The starting design was a 70-residue minibinder that set three helices against Universal stress protein C from Salmonella typhimurium.

Target sequence: MSYTHILVAVAVTPESHQLLAKAVSIARPVQAKVSLITLASDPELYNQFAAPMMEDLRAVMHEETENFLKMLGEKADYPIEQTFIASGELSQHILAVCRKHHVDLVICGNHNHSFFSRASCSAKSVVSASQVDVLLVPLAGD

Starting binder sequence: PSPREYVRALLTPLFAHLERRGELRRWIIGGIEGYDPSDPEDRRRYEEEEAAFKQRVFDRMLARIEARAQ

Predicted structure:
Amino acid sequence: MSYTHILVAVAVTPESHQLLAKAVSIARPVQAKVSLITLASDPELYNQFAAPMMEDLRAVMHEETENFLKMLGEKADYPIEQTFIASGELSQHILAVCRKHHVDLVICGNHNHSFFSRASCSAKSVVSASQVDVLLVPLAGD
Amino acid sequence: PSPREYVRALLTPLFAHLERRGELRRWIIGGIEGYDPSDPEDRRRYEEEEAAFKQRVFDRMLARIEARAQ
Repeated sequence: MSYTHILVAVAVTPESHQLLAKAVSIARPVQAKVSLITLASDPELYNQFAAPMMEDLRAVMHEETENFLKMLGEKADYPIEQTFIASGELSQHILAVCRKHHVDLVICGNHNHSFFSRASCSAKSVVSASQVDVLLVPLAGD
Repeated sequence: PSPREYVRALLTPLFAHLERRGELRRWIIGGIEGYDPSDPEDRRRYEEEEAAFKQRVFDRMLARIEARAQ
């Protein structure tokens, strides 16, 4: 059986280009769908600043995250089926996407920076909770 | 204060906070494929992208506030 839908867990970092390129190398021969998921900026980064404008700030930062995912996909030279921007626990959102969108492979980096360290992105959690394969790709630190 | 002044007052400490945590740097270099801090051209590009990022966030915040006032 070949994979049909690959979900790539990326961060706003230069290493995400390598991670997506790896996913595309697996997807292209079998024409699998490729989707992206990332974690929105830590809400704590914004909670110290004017609460009345928090929703506007979240919206603007969400747009910037969408721009990053779009740029990342354009450089990959492969269609991106869908993008997801999650808040809170990354692994729980990955599981929800996998169930709803029939993802059969999750690809994520095994060398996390502080961005991913604030969110639980554990291959063990994903594999234990579902029948989804997980590929951990070694990435250089920043 | 005017909307422009208010947005600036909000974003100035936010950007300072992101800078202290290293999050701003990660955000900017994430948009620069193959970033090499020893390359002067990449350093120049970083400065340009940082200024552009801050300006985009400022402009989008201002536009959203002004749209609600209409």

Binder helix 1 lay along a hydrophobic stretch that included target L45, F49, M53 and L57. Helix 2 reached target V12 and P14, while helix 3 covered target V60 and paired arginines with target D56, E63 and E64. Every structure and binding outcome here came from a computed prediction of the interface, not from measurement. Changes always refer to binder residues.

The first candidate was G30D/V57I. Binder G30 grazed target V12, T13, P14, H17, F68 and M71, and binder V57 rested on target V60. The prediction was a regression from the starting design. D30 hydrogen-bonded to target H17 and met F68, while I57 added target E64. Confining a carboxylate may have been costly, but neither change was tested alone.

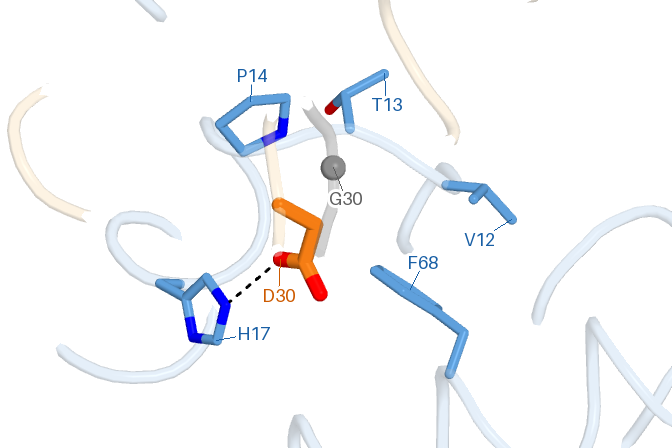
G30D beside target V12, T13, P14, H17 and F68, with the old side chain gray, the new one orange and target residues blue. Throughout, dashed lines are the polar contacts of just the one model drawn; some don't hold up in repeat predictions, and the text doesn't count them.

R56Y replaced a helix 3 arginine that formed a salt bridge with target E64. With this change, affinity was expected to decrease. The tyrosine lay against target E64 and hydrogen-bonded to E63 and N67, which apparently did not make up for losing a charge pair on this acidic surface.

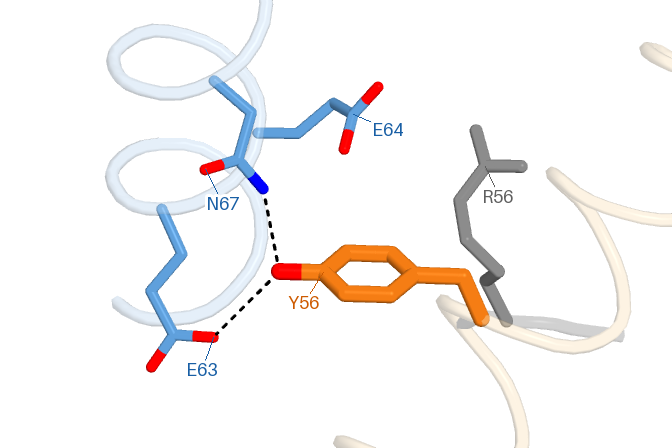
R56Y with target E63, E64 and N67.

In R60E/I65V, the original arginine touched target V60 and paired with E63, and the isoleucine touched target M53. Modelling indicated impaired binding. Both nonpolar contacts survived, but binder E60 now sat near the like charge of target E63. Repulsion was a plausible cause, although the smaller valine may have contributed.

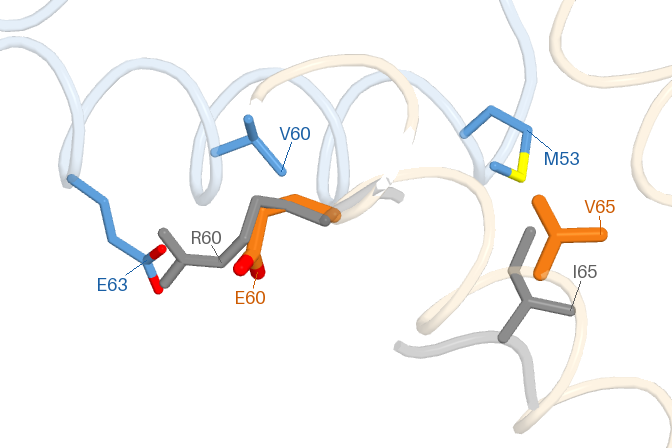
R60E/I65V with target M53, V60 and E63.

W27I exchanged a helix 2 tryptophan that spanned target V12, M61, E64 and T65. The modelled association seemed to deteriorate. Of those partners, isoleucine kept only V12, suggesting that a short, branched side chain lacked the reach needed here.

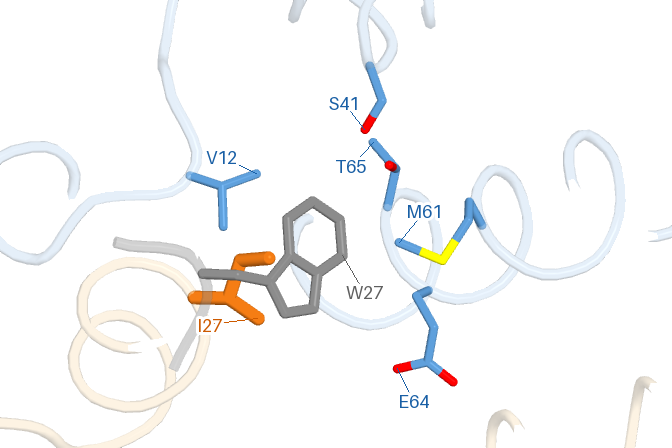
W27I with target V12, S41, M61, E64 and T65.

I29A/G30A altered an isoleucine resting on target P14 and the glycine that skimmed the surface around target V12 and F68. The pair registered as a predicted improvement and became the best design so far. A29 still touched target P14, while A30 settled against target V12, T13 and F68 and made a backbone hydrogen bond to target H17. A methyl group may have filled a small hollow and steadied the helix, though the two changes were not separated.

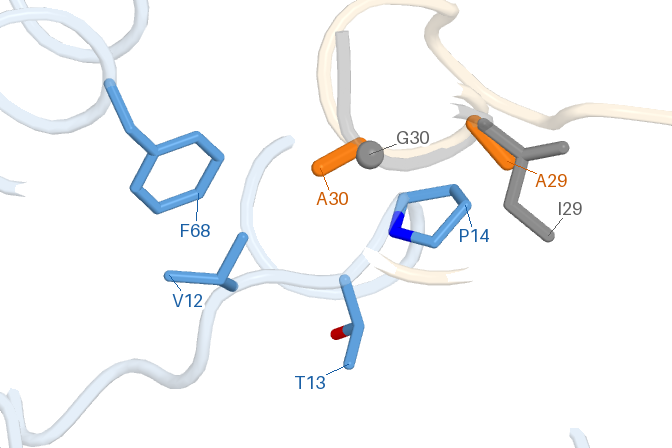
I29A/G30A with target V12, T13, P14 and F68.

On that background, H17D replaced a binder histidine that only brushed target L45 and Q48. Predicted affinity fell. The aspartate contacted target L45 and hydrogen-bonded to Q48, but its charge may have been unwelcome near target D42 and E44, and aspartate generally suits helices poorly.

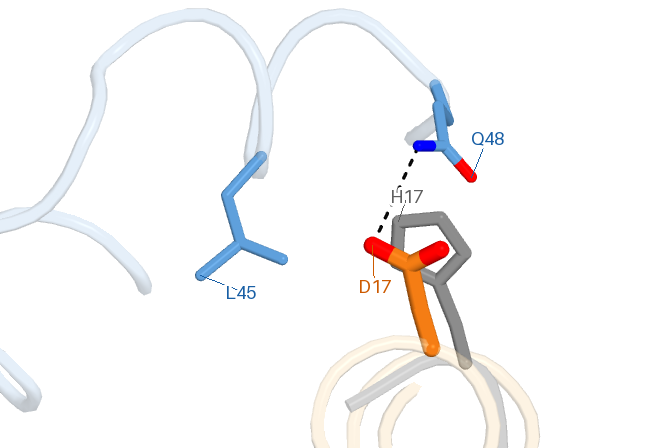
H17D with target L45 and Q48.

A30N changed the alanine seated against target V12, T13 and F68, whose backbone bonded to target H17. The calculation returned severely impaired binding. Asparagine touched target T13 and F115 instead, and distant binder Y6 lost target M53. A larger, polar group probably did not fit the hollow and shifted the binder.

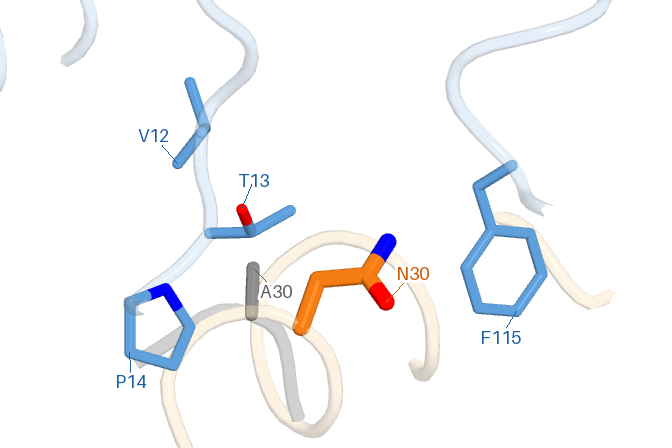
A30N with target V12, T13, P14 and F115, the old binder superimposed on the new pose.

H17Q returned to the binder histidine lying loosely by target L45 and Q48. The predicted association seemed to improve slightly, and the change was kept alongside I29A/G30A. Glutamine rested on target L45, and binder P13 regained target F49. A neutral, helix-friendly side chain may have supplied this contact without the drawbacks of aspartate.

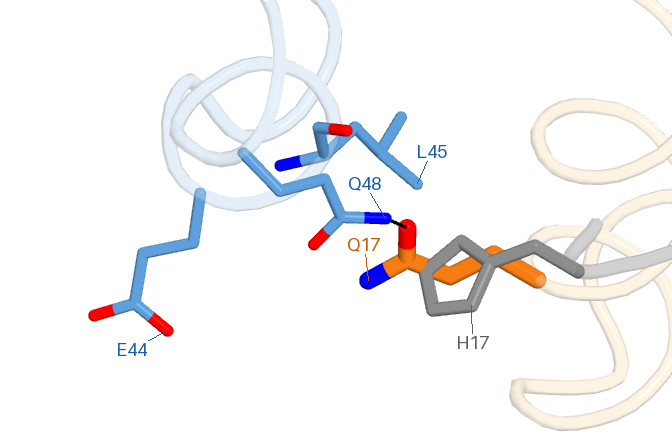
H17Q with target E44, L45 and Q48.

R26V replaced a helix 2 arginine that leaned on target T13. The computed result was a step back from the best design so far. Valine made only glancing contact with target V12, T13 and H113, and the backbone hydrogen bonds from binder A30 and G31 to target H17 and K75 disappeared. The long arginine may have helped to seat this segment.

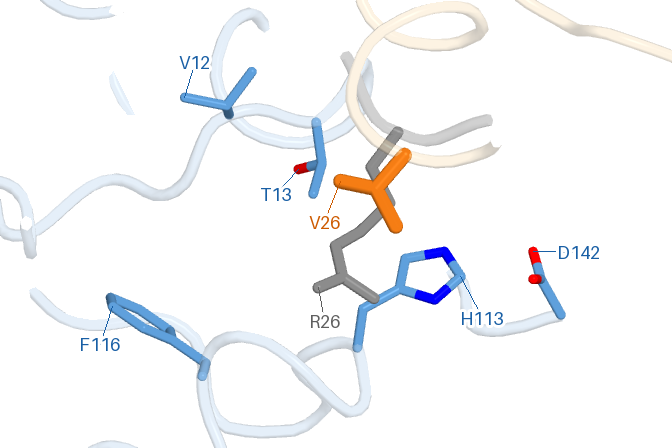
R26V with target V12, T13, H113, F116 and D142.

L10W enlarged a helix 1 leucine in contact with target M53. Affinity was expected to slip slightly. Tryptophan reached both M53 and L57 of the target, but binder Q17 lost target L45 and binder R21 lost its salt bridge to target D42. The bulky ring perhaps nudged the rest of the helix.

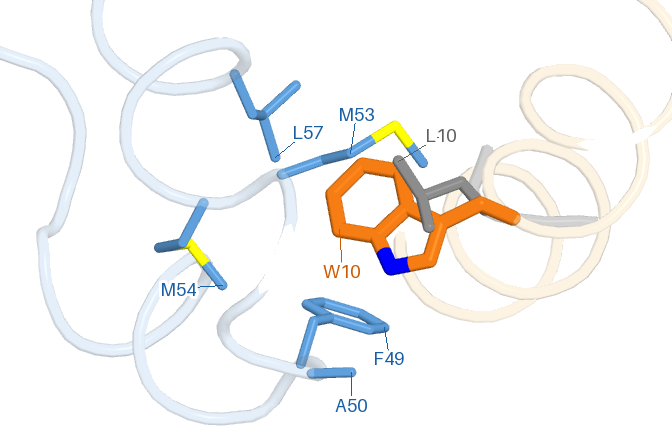
L10W with target F49, A50, M53, M54 and L57.

L10V/L14F changed two leucines that touched target M53 and Y46, respectively. The model reported essentially unaltered binding, and the pair was not kept. V10 met target F49, M53 and L57, and F14 met target Y46, F49, L57 and M61. The contacts did not explain why this broader coverage brought no gain.

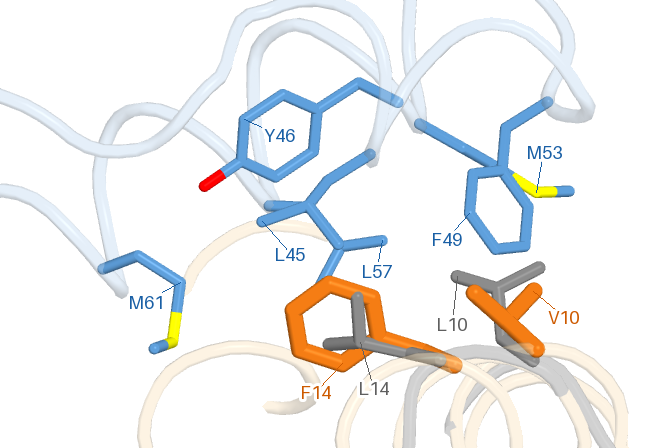
L10V/L14F with target L45, Y46, F49, M53, L57 and M61.

Y6Q/W27R replaced a tyrosine on target M53 and the tryptophan across target V12, M61, E64 and T65. The computed association appeared slightly stronger, and both changes were carried forward. Q6 retained target M53, while R27 retained target V12 and hydrogen-bonded to S41. Arginine may have offered the reach that isoleucine lacked, together with a polar tip, but the gain could not be assigned to either change.

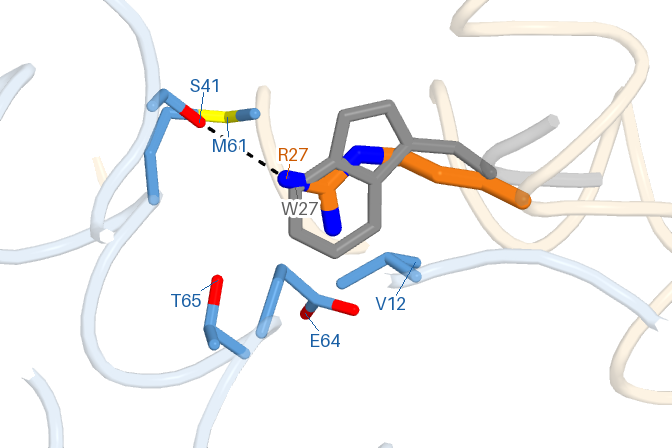
W27R with target V12, S41, M61, E64 and T65.

A30M lengthened the alanine that now contacted target T13, P14 and F68. This was a predicted regression from the best design so far. Methionine kept the backbone bond to target H17 and added target V12, M71 and L72, but lost F68. As with aspartate and asparagine, the side chain was probably too large for the site.

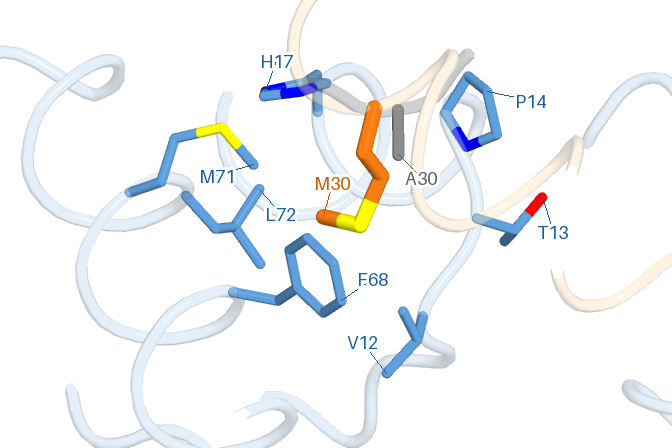
A30M with target V12, T13, P14, H17, F68, M71 and L72.

L14F/R27W changed a leucine lying on target L45 and L57 and the arginine at target V12 and S41. Affinity was predicted to stay about level, so L14 and R27 remained. F14 contacted target Y46, F49, L57 and M61, and W27 recovered its earlier partners. Extra aromatic contact again seemed to offer no net advantage.

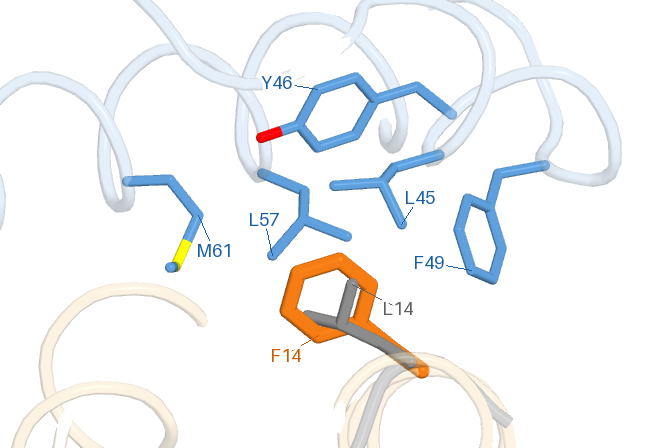
L14F with target L45, Y46, F49, L57 and M61.

R21K/R27N replaced two arginines, the first paired with target D42 and touching L45, the second engaging target V12 and S41. Modelling pointed to greatly weakened binding. K21 preserved the salt bridge but lost target L45, while N27 lost target S41 and scarcely reached V12. The result fitted a need for length at position 27, although the lysine may have shared responsibility.

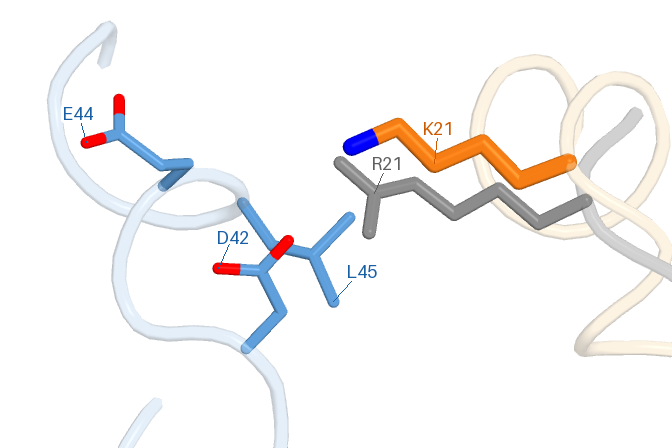
R21K with target D42, E44 and L45.

L10M/L14A altered one leucine on target F49, M53 and L57 and another on target L45 and L57. The modelled association seemed to hold, and the leucines were retained. M10 kept the same partners, A14 touched target F49, and binder L18 gained target M61. This hydrophobic face was apparently able to repack around a smaller residue.

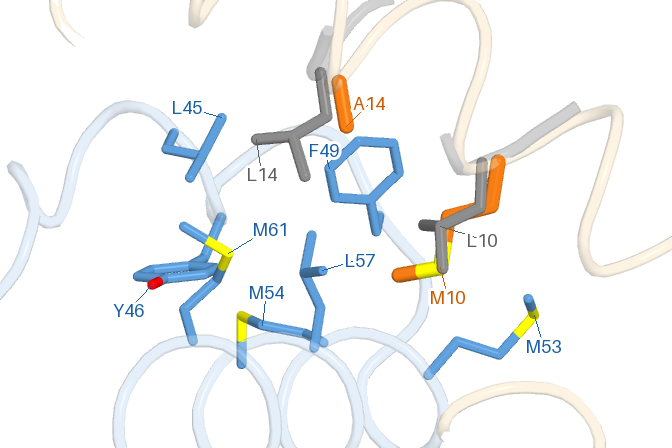
L10M/L14A with target L45, Y46, F49, M53, M54, L57 and M61.

R21Y/R60N replaced arginines that formed salt bridges with target D42 and E63 and lay against target L45 and V60. The prediction placed it below the best design so far. Y21 found no stable partner, whereas N60 kept target V60 and hydrogen-bonded to E63. Loss of the charge pairs was the likely cost, with the share of each unresolved.

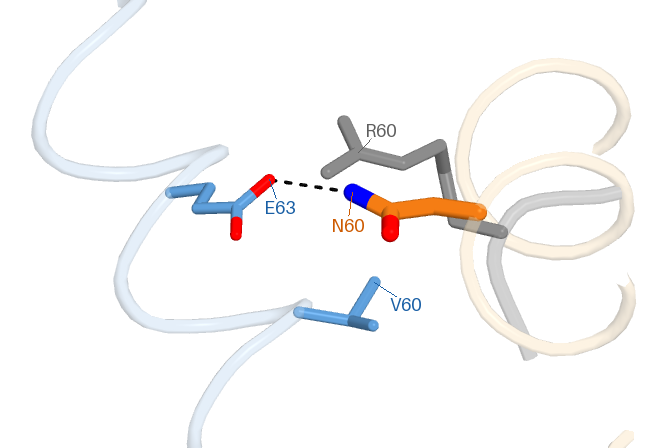
R60N with target V60 and E63.

The best design overall carried Y6Q/H17Q/W27R/I29A/G30A. It was predicted to bind far better than the start, and its interface was modelled with confidence.

Final binder sequence: PSPREQVRALLTPLFAQLERRGELRRRIAAGIEGYDPSDPEDRRRYEEEEAAFKQRVFDRMLARIEARAQ

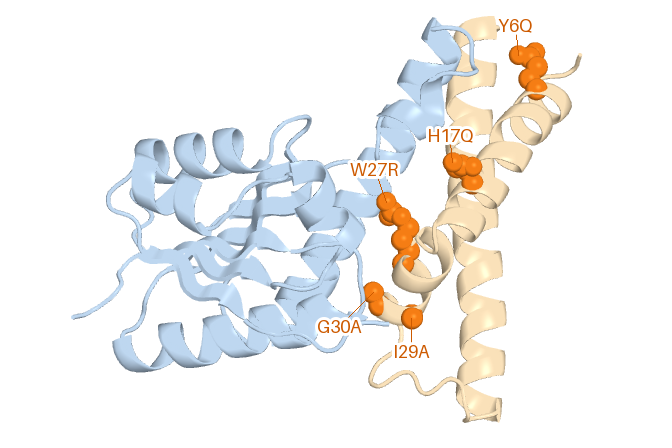
The final complex, with the target pale blue, the binder pale orange and the side chains that differ from the start as orange spheres.

The predictions favored a binder that met the target's hydrophobic stretch with nonpolar side chains and its acidic residues with arginines. On helix 1, binder L10, P13, L14 and L18 covered target L45, F49, M53 and L57. Positions 10 and 14 tolerated several nonpolar combinations, although tryptophan at 10 was slightly unfavorable, and position 17 did best with neutral glutamine. Binder R21, R56, R60, R64 and R68 complemented target D42, D56, E63 and E64, while binder V57, M61 and I65 added nonpolar contact from helix 3.

On helix 2, the predictions favored alanine at position 30, against target T13, P14 and F68, and long side chains nearby: arginine at 26, and arginine or tryptophan at 27. They disfavored the larger residues tried at 30, short ones at 26 or 27, acidic ones at 17 or 60, and candidates that gave up the arginines at 21, 56 or 60, although the evidence for 21 and 60 came only from paired changes.